# Mutating a minibinder against a Bordetella exported protein

The target is an exported protein from Bordetella: MPPFKFTVPALAALLAAWPLAHAGAVHDYPSAVIEAYHIGQLHTGSTPFVCARFHPEGQASPQALRIACAVQRYGKARRHFDEHVARIITCHAANRPTSLRVESDVWTDPQIYRLFSRAEILSIAPCGAGGLLP

The starting minibinder is: HVEENKRQAREIARELLRDWIEYMRGLGFSEEKLEEFRRQAEEVLQRYLAAIDRGAPFTPEQFTQNLFAHFFQIFQSRQ

This is the structural model for those sequences.
């Protein structure tokens, strides 16, 4: 039987995580500034979603811009959807940074990944709570 | 190669612009607002093409990510 490095395309680097097939990379942004957001509905199923554009505090360059999204019925953090929407709106309006945790390579709906991002918002702290401990 | 990078950048931008126009039209944006979005999106593309001409690093993945953010910003400013 060939080694895993020949059978699984080289990107399943987490060794023997075979039934899960993939896991997106998790990124922590301890002090993220939310620059803009959009609330919409997925065409199929009329499921609400929100996407936020943000950058790490002090890094407003184009290379530092990120987008992440939450979808009401899907994703690991779907139970927190209403909270995430409320915190995005509040932090944006207050122009205050927040702590974000994001997972890449989550969204497969074209309405999300073709326009916004494949990344899911896993958690968002109350505004001004930047620098949360590990 | 610069010319190949520019061809890829134009293709990525054209596809993203098409998807955005379709989405915005579905939201009820007027043709006037759609044309202004096209104009601003083209200005962004031209700036990236000029940077590629000047030797700026290019990967399709990083360019796509940057373009997503810029088109999102243009869309938000039109609200």
């Amino acid at each position: 039987m060939p080694p895993f490095k020949f059978t699984v395309p080289a990107l399943a680097a987490l060794l023997a995580a075979w039934p899960l097939a993939h896991a997106g990379a998790v990124h922590d942004y301890p002090s993220a500034v939310i620059e803009a957001y959009h609330i919409g509905q997925l065409h199929t199923g009329s499921t609400p979603f929100v996407c936020a554009r943000f950058h790490p505090e002090g890094q407003a360059s184009p290379q530092a811009l990120r987008i992440a999204c939450a979808v009401q019925r899907y994703g690991k953090a779907r139970r927190h959807f209403d909270e995430h929407v409320a915190r995005i709106i509040t932090c944006h309006a207050a122009n205050r940074p927040t702590s974000l945790r994001v997972e890449s390579d989550v969204w497969t709906d074209p309405q999300i990944y073709r326009l916004f991002s494949r990344a899911e918002i896993l958690s968002i702290a109350p505004c001004g709570a930047g620098g949360l401990l590990p | 190669h610069v010319e190949e990078n520019k061809r890829q950048a134009r293709e990525i931008a054209r596809e993203l612009l098409r998807d955005w126009i379709e989405y915005m039209r579905g939201l009820g944006f007027s043709e006037e607002k759609l044309e202004e979005f096209r104009r601003q999106a083209e200005e962004v593309l031209q700036r990236y093409l000029a940077a590629i001409d000047r030797g700026a690093p290019f990967t399709p993945e990083q360019f796509t990510q940057n373009l997503f953010a810029h088109f999102f910003q243009i869309f938000q400013s039109r609200q």

Every structure and binding effect described here is a model's prediction, not a laboratory measurement.

## 1. What does Asn66Leu + Phe68Lys + Arg78Leu do?

The predicted effect of these helix 3 mutations is strongly positive. Asn66 only grazes the target's Pro62 and Gln63, whereas leucine settles against both. Phe68 lies against the target's Tyr113, Arg114, Leu115 and Phe116; lysine stays alongside Arg114 and Leu115 and adds a hydrogen bond to the Tyr113 backbone. Position 78 has no lasting target contact in either form.

The new packing and the hydrogen bond may both help, but no single mutation can take the credit. This variant becomes the parent, the design on which further mutations are made.

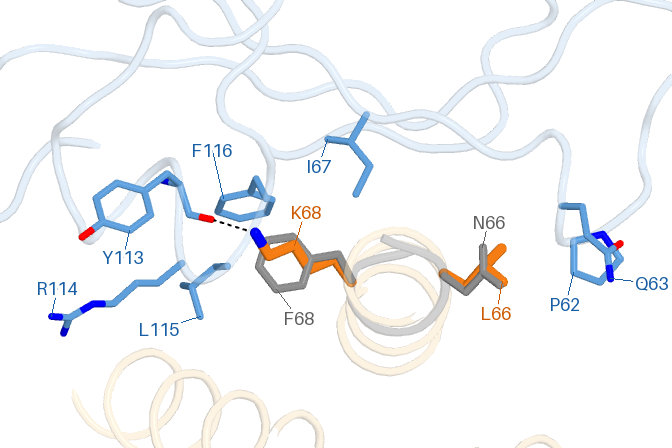
Phe68Lys + Asn66Leu, with old side chains in gray, new ones in orange and target residues, including Pro62, Gln63 and Tyr113, in blue. Only one of the repeated predictions is pictured each time, with dashes for its possible hydrogen bonds; the text counts only contacts that most of the models share.

## 2. How does Tyr23His affect the design?

Predicted affinity decreases sharply with Tyr23His. In the parent, this helix 1 tyrosine hydrogen-bonds to the target's His38 and rests against His38, Gln111 and Leu115. The variant has no reliably modelled binding position. Histidine can form hydrogen bonds too, but may be too short to make this one. Tyr23 stays.

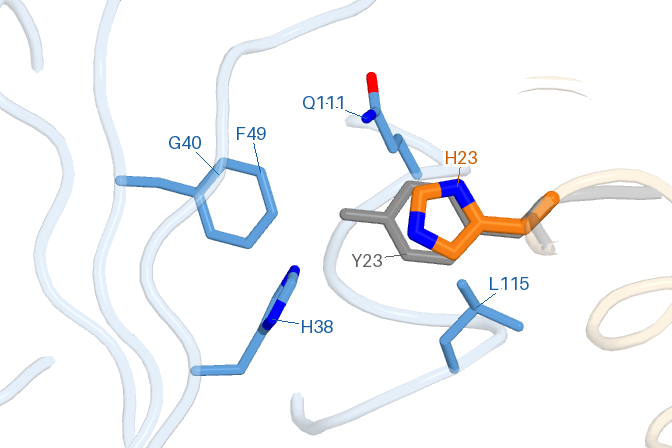
Tyr23His, overlaid on the parent's pose, near the target's His38, Gln111 and Leu115.

## 3. What comes of Leu27Thr + Gln65Tyr + Phe75Asp?

This variant is expected to be a much weaker binder and is dropped. The parent's Phe75 leans on the target's His38, which Leu27 also brushes, while Gln65 meets the target's Leu65 and Arg66. After the mutations, the binder cannot be placed with confidence. Trading an aromatic contact for a charge at position 75 is a plausible cause, though either other mutation could contribute.

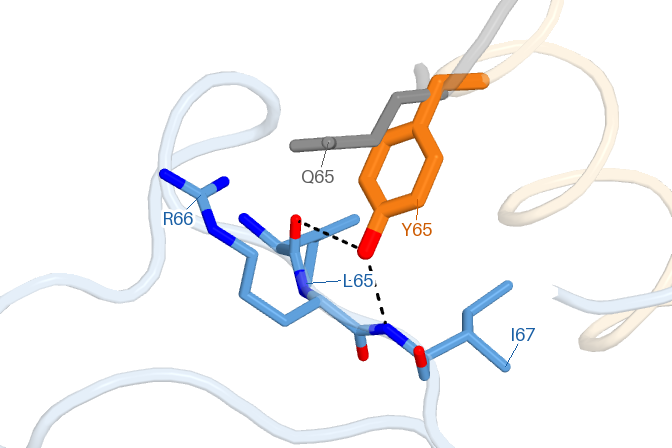
Gln65Tyr beside the target's Leu65, Arg66 and Ile67.

## 4. What happens with Gln65Glu?

The modelled interface improves, and Glu65 joins the parent. Glutamine hydrogen-bonds to the backbone of the target's Leu65 and touches its Arg66, yet glutamate makes no persistent target contact. The contacts therefore don't explain the gain. A longer-range attraction to the positively charged Arg66 is one possibility.

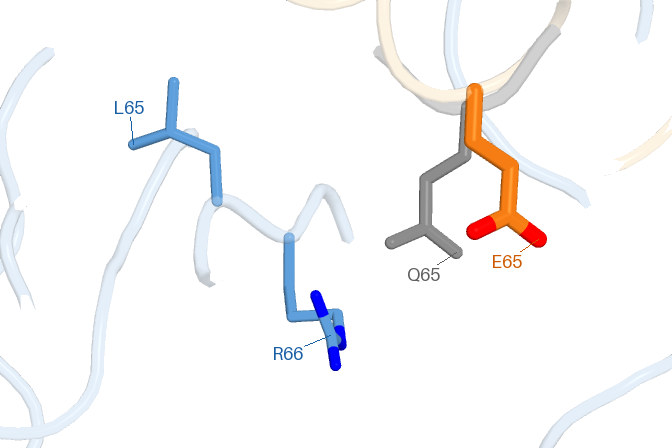
Gln65Glu with the target's Leu65 and Arg66.

## 5. How does Phe72Leu compare with the parent?

Phe72Leu is expected to be a weaker binder. The phenylalanine ring sits among the target's Tyr37, His38, Cys51, Arg53, Ile67 and Phe116, mostly strand residues. Leucine retains only Arg53, Ile67 and Phe116.

Elsewhere, the binder's Ala69 picks up the target's Arg53 and Ile67, Gln76 picks up Ala36, and Tyr23 loses Gln111. Leucine is hydrophobic, but apparently cannot cover this surface as a broad, flat ring does. Phe72 is kept.

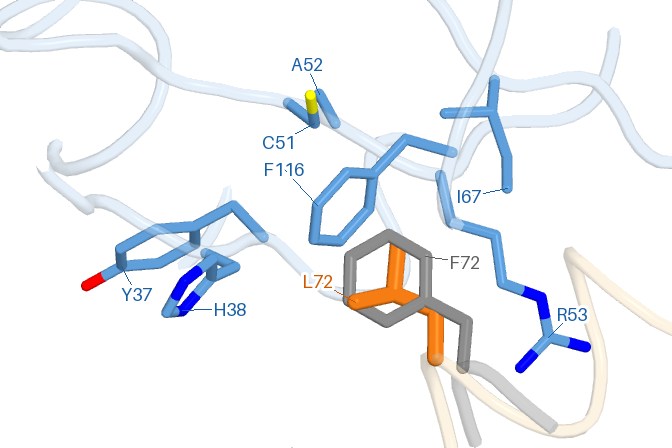
Phe72Leu among target residues including Tyr37, His38, Cys51 and Phe116.

## 6. What is the effect of Asp19Trp + Tyr23Ser + Phe72Ile?

The predicted effect is strongly negative, so the parent stands. Asp19, which lies against the target's Arg114, becomes much bulkier, while the rings at positions 23 and 72, both touching the target's His38, disappear. No convincing bound arrangement emerges. Losing those rings fits the earlier single mutations, but the part played by Trp19 is unknown.

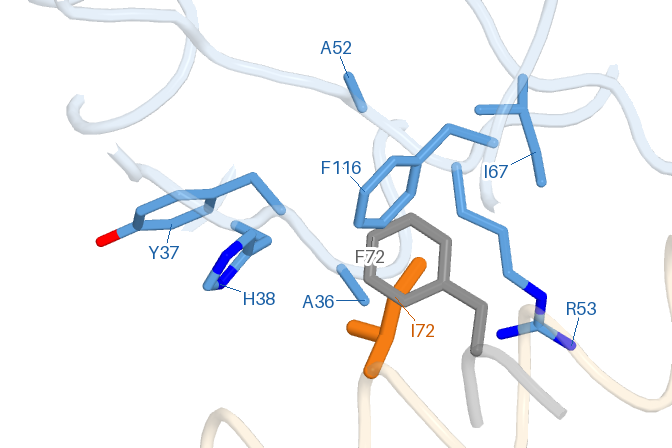
Phe72Ile, superimposed on the parent's pose, near the target's Tyr37, His38, Arg53 and Phe116.

## 7. Where does Asp19Asn + Phe72Tyr + Gln76Arg lead?

Predicted affinity decreases steeply, and none of these mutations is retained. In the parent, Asp19 touches the target's Arg114, Phe72 covers the patch around Cys51, and Gln76 hydrogen-bonds to the Tyr37 backbone. How the variant would sit is uncertain. Its extra hydroxyl at position 72 may be hard to bury, or the added positive charge may be unwelcome near the target's arginines; these effects cannot be separated.

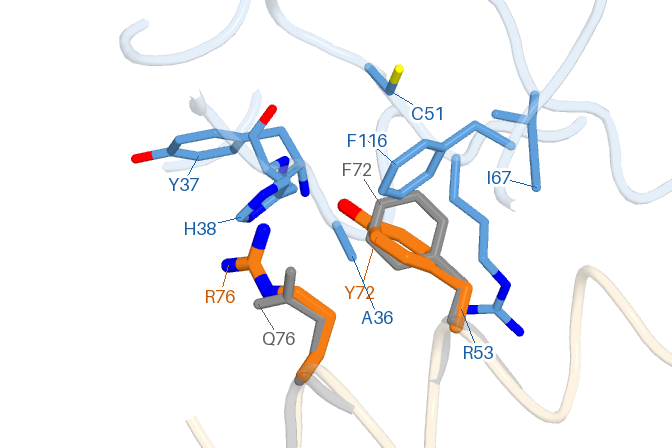
Phe72Tyr + Gln76Arg, laid onto the parent's pose, with the target's Ala36, Tyr37, Cys51 and Arg53.

## 8. What does Gln76Ile change?

Predicted affinity increases with Gln76Ile, which is carried forward. The hydrogen bond to the target's Tyr37 backbone gives way to packing against neighbouring Ala36. A polar group must shed water to bond across an interface, so its net benefit can be small. Covering alanine's methyl group with a hydrophobic side chain may be worth more here.

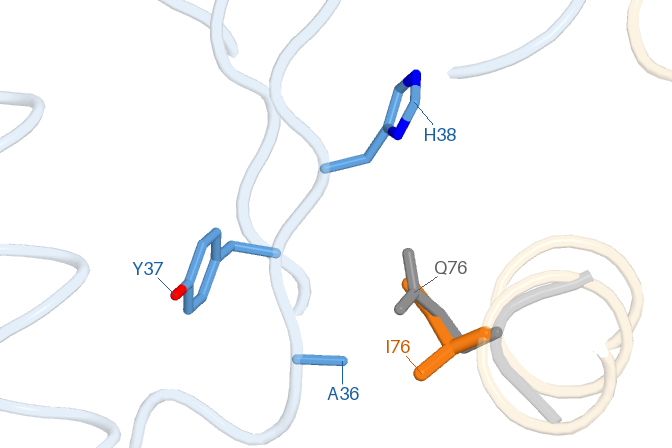
Gln76Ile next to the target's Ala36, Tyr37 and His38.

## 9. How does Tyr23Phe fare?

The modelled interface deteriorates badly with Tyr23Phe. The ring still meets the target's His38 and Leu115, and touches Phe116 in place of Gln111, but without a hydroxyl it loses the hydrogen bond to His38. Together with Tyr23His, this suggests that the site needs a hydrogen-bonding group at tyrosine's full reach. The parent keeps Tyr23.

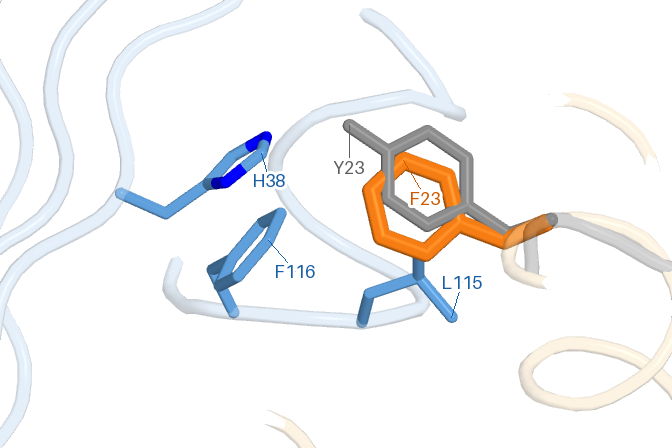
Tyr23Phe, with the parent laid onto the new pose, beside the target's His38, Leu115 and Phe116.

## 10. What follows from Phe72Arg?

The Phe72Arg variant is expected to be a far weaker binder and is set aside. It has no dependable placement on the target. Arginine would bring a positive charge close to the target's Arg53 and to the nonpolar Ile67 and Phe116, probably a poor substitute for the ring's packing.

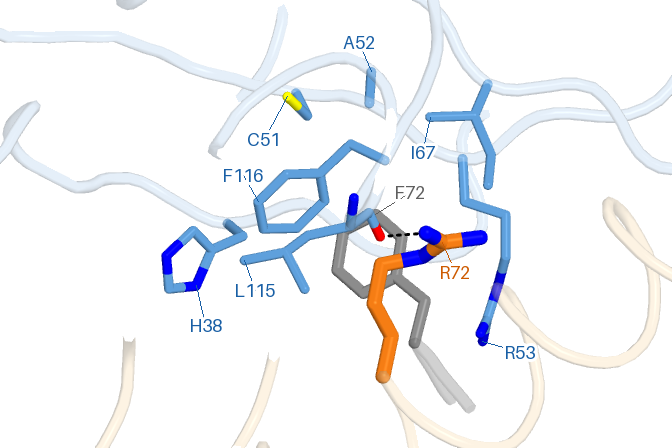
Phe72Arg amid target residues including Cys51, Arg53, Ile67 and Phe116.

## 11. What does Lys68Asp mean for binding?

Lys68Asp has a large negative predicted effect, and lysine remains. The variant's binding position is unresolved, so any explanation is tentative. Aspartate is much shorter than lysine and, in its usual charged form, cannot donate a hydrogen bond to the backbone of the target's Tyr113.

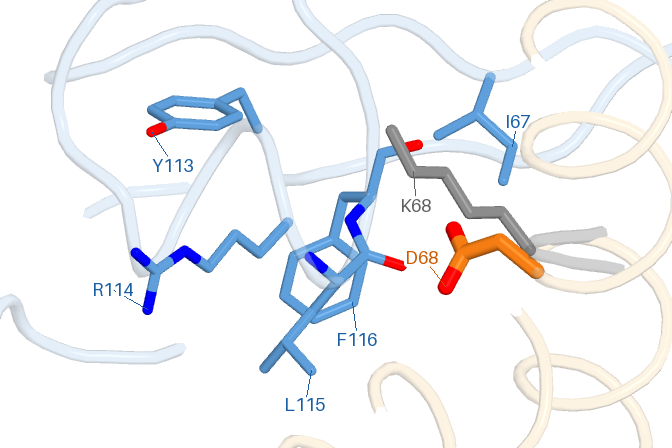
Lys68Asp, overlaid on the parent's pose, near the target's Tyr113, Arg114 and Leu115.

## 12. How does the interface respond to Lys68Tyr?

The modelled interface deteriorates markedly, so Lys68Tyr is discarded. Tyrosine keeps lysine's target partners, adds a hydrogen bond to the Arg114 backbone and reaches Phe116. These contacts don't account for the loss. Perhaps a rigid ring fits less comfortably than a flexible chain.

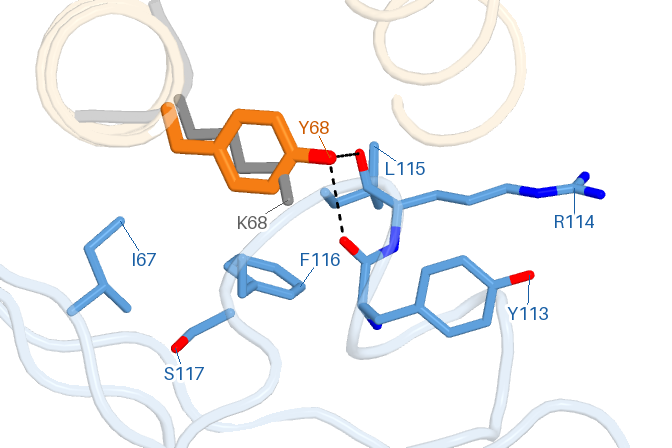
Lys68Tyr with the target's Tyr113, Arg114, Leu115 and Phe116.

## 13. What is the result of Ala69Val?

The predicted effect of Ala69Val is positive, and this variant becomes the parent. Valine preserves the hydrogen bond from its own backbone to the target's Arg53 and the contact with Leu65, while extending to Ile67. The binder's Leu66 also gains contact with the target's Gln63, and His70 with Pro62. Valine's extra methyl groups probably fill hydrophobic space that alanine leaves open.

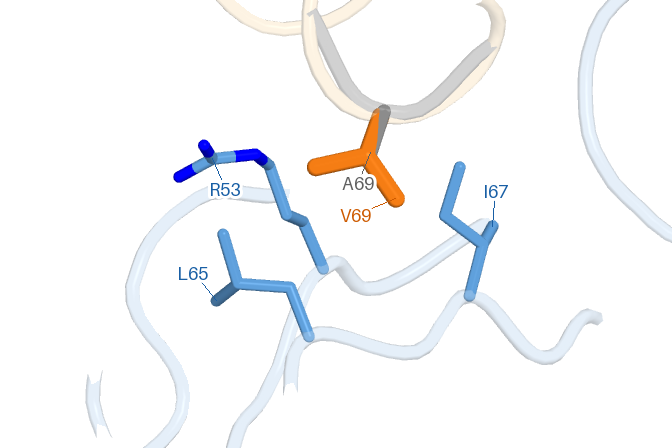
Ala69Val, with the parent superimposed on the new pose, beside the target's Arg53, Leu65 and Ile67.

## 14. What happens with Lys68Val?

Predicted affinity decreases greatly, and Lys68Val is not adopted. Valine touches only the target's Phe116, giving up the Tyr113 hydrogen bond and the packing along Arg114 and Leu115. The binder's Val69 also loses its bond to Arg53, and Phe72 its contact with Cys51. A short, nonpolar side chain here seems to unsettle the neighbouring part of helix 3.

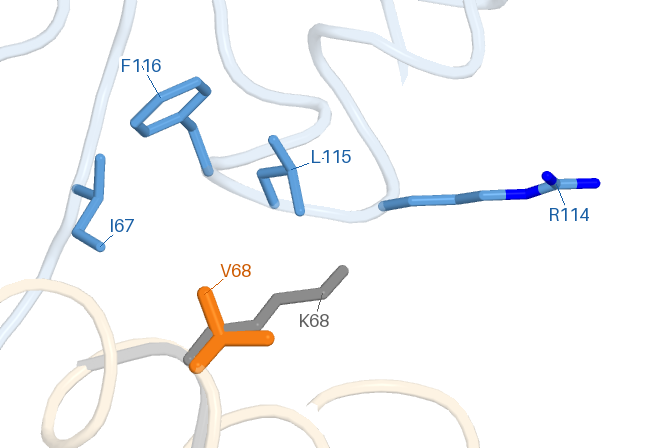
Lys68Val, with the parent laid onto the new pose, near the target's Arg114, Leu115 and Phe116.

## 15. How does Leu66Gln compare?

Predicted affinity is about the same with Leu66Gln, so the parent retains leucine. Leucine rests on the target's Pro62 and Gln63, whereas glutamine merely skims Gln63. That packing apparently contributes little in this background.

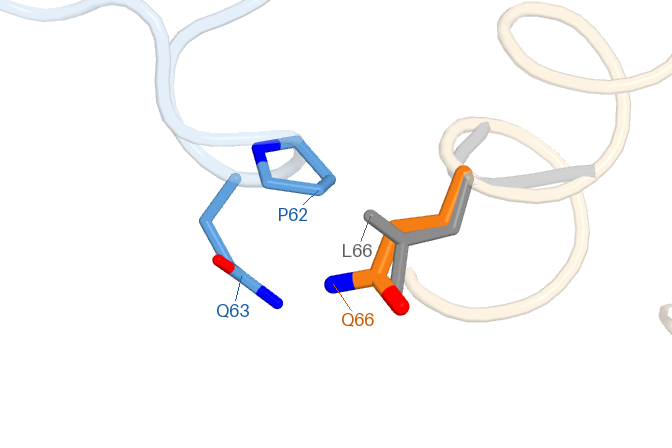
Leu66Gln beside the target's Pro62 and Gln63.

## 16. What does Lys68Gln do?

The predicted effect of Lys68Gln is roughly neutral, and Lys68 stays. Glutamine hydrogen-bonds to the target's backbone at both Tyr113 and Arg114, and keeps the packing against Leu115, though not against Arg114. Positive charge thus seems dispensable. Unlike aspartate, tyrosine and valine, both lysine and glutamine carry a hydrogen-bond donor at the end of a flexible chain.

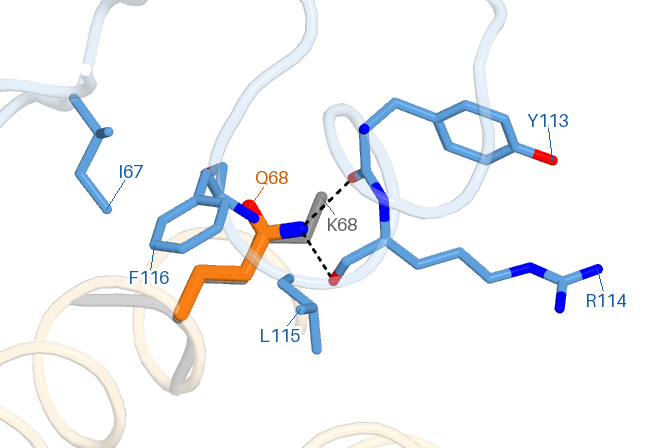
Lys68Gln with the target's Tyr113, Arg114 and Leu115.

## What does this target want from a binder?

The best design overall is variant 13: HVEENKRQAREIARELLRDWIEYMRGLGFSEEKLEEFRRQAEEVLQRYLAAIDRGAPFTPEQFTELLKVHFFQIFISLQ

It carries Gln65Glu + Asn66Leu + Phe68Lys + Ala69Val + Gln76Ile + Arg78Leu. Its interface is modelled with confidence, and it is expected to be a much stronger binder than the starting design.

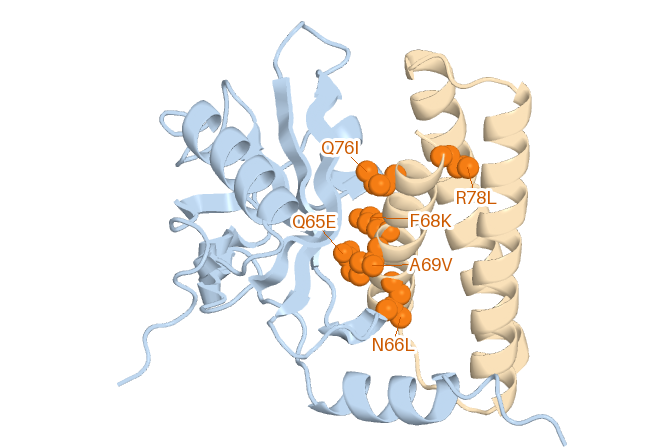
The final complex, with the target in pale blue, the binder in pale orange and side chains that differ from the start as orange spheres.

The predictions favor an interface built around binder positions 23, 68 and 72. Tyrosine at 23 offers its hydroxyl to the target's His38. A flexible donor at 68, lysine or glutamine, reaches the backbone of the target's Tyr113. Phenylalanine at 72 spans the surface from the target's Tyr37 and Cys51 to Ile67 and Phe116.

Around these, the predictions favor modest hydrophobic side chains: valine at 69 against the target's Leu65 and Ile67, and isoleucine at 76 against its Ala36. Glutamate is preferred to glutamine at binder position 65, while 66 accepts leucine or glutamine. The binder's Trp20, His70, Gln73 and Phe75 also touch the target, but no variant tests them individually.

The changes to avoid, by these predictions, are histidine or phenylalanine at 23, leucine or arginine at 72, and aspartate, valine or tyrosine at 68.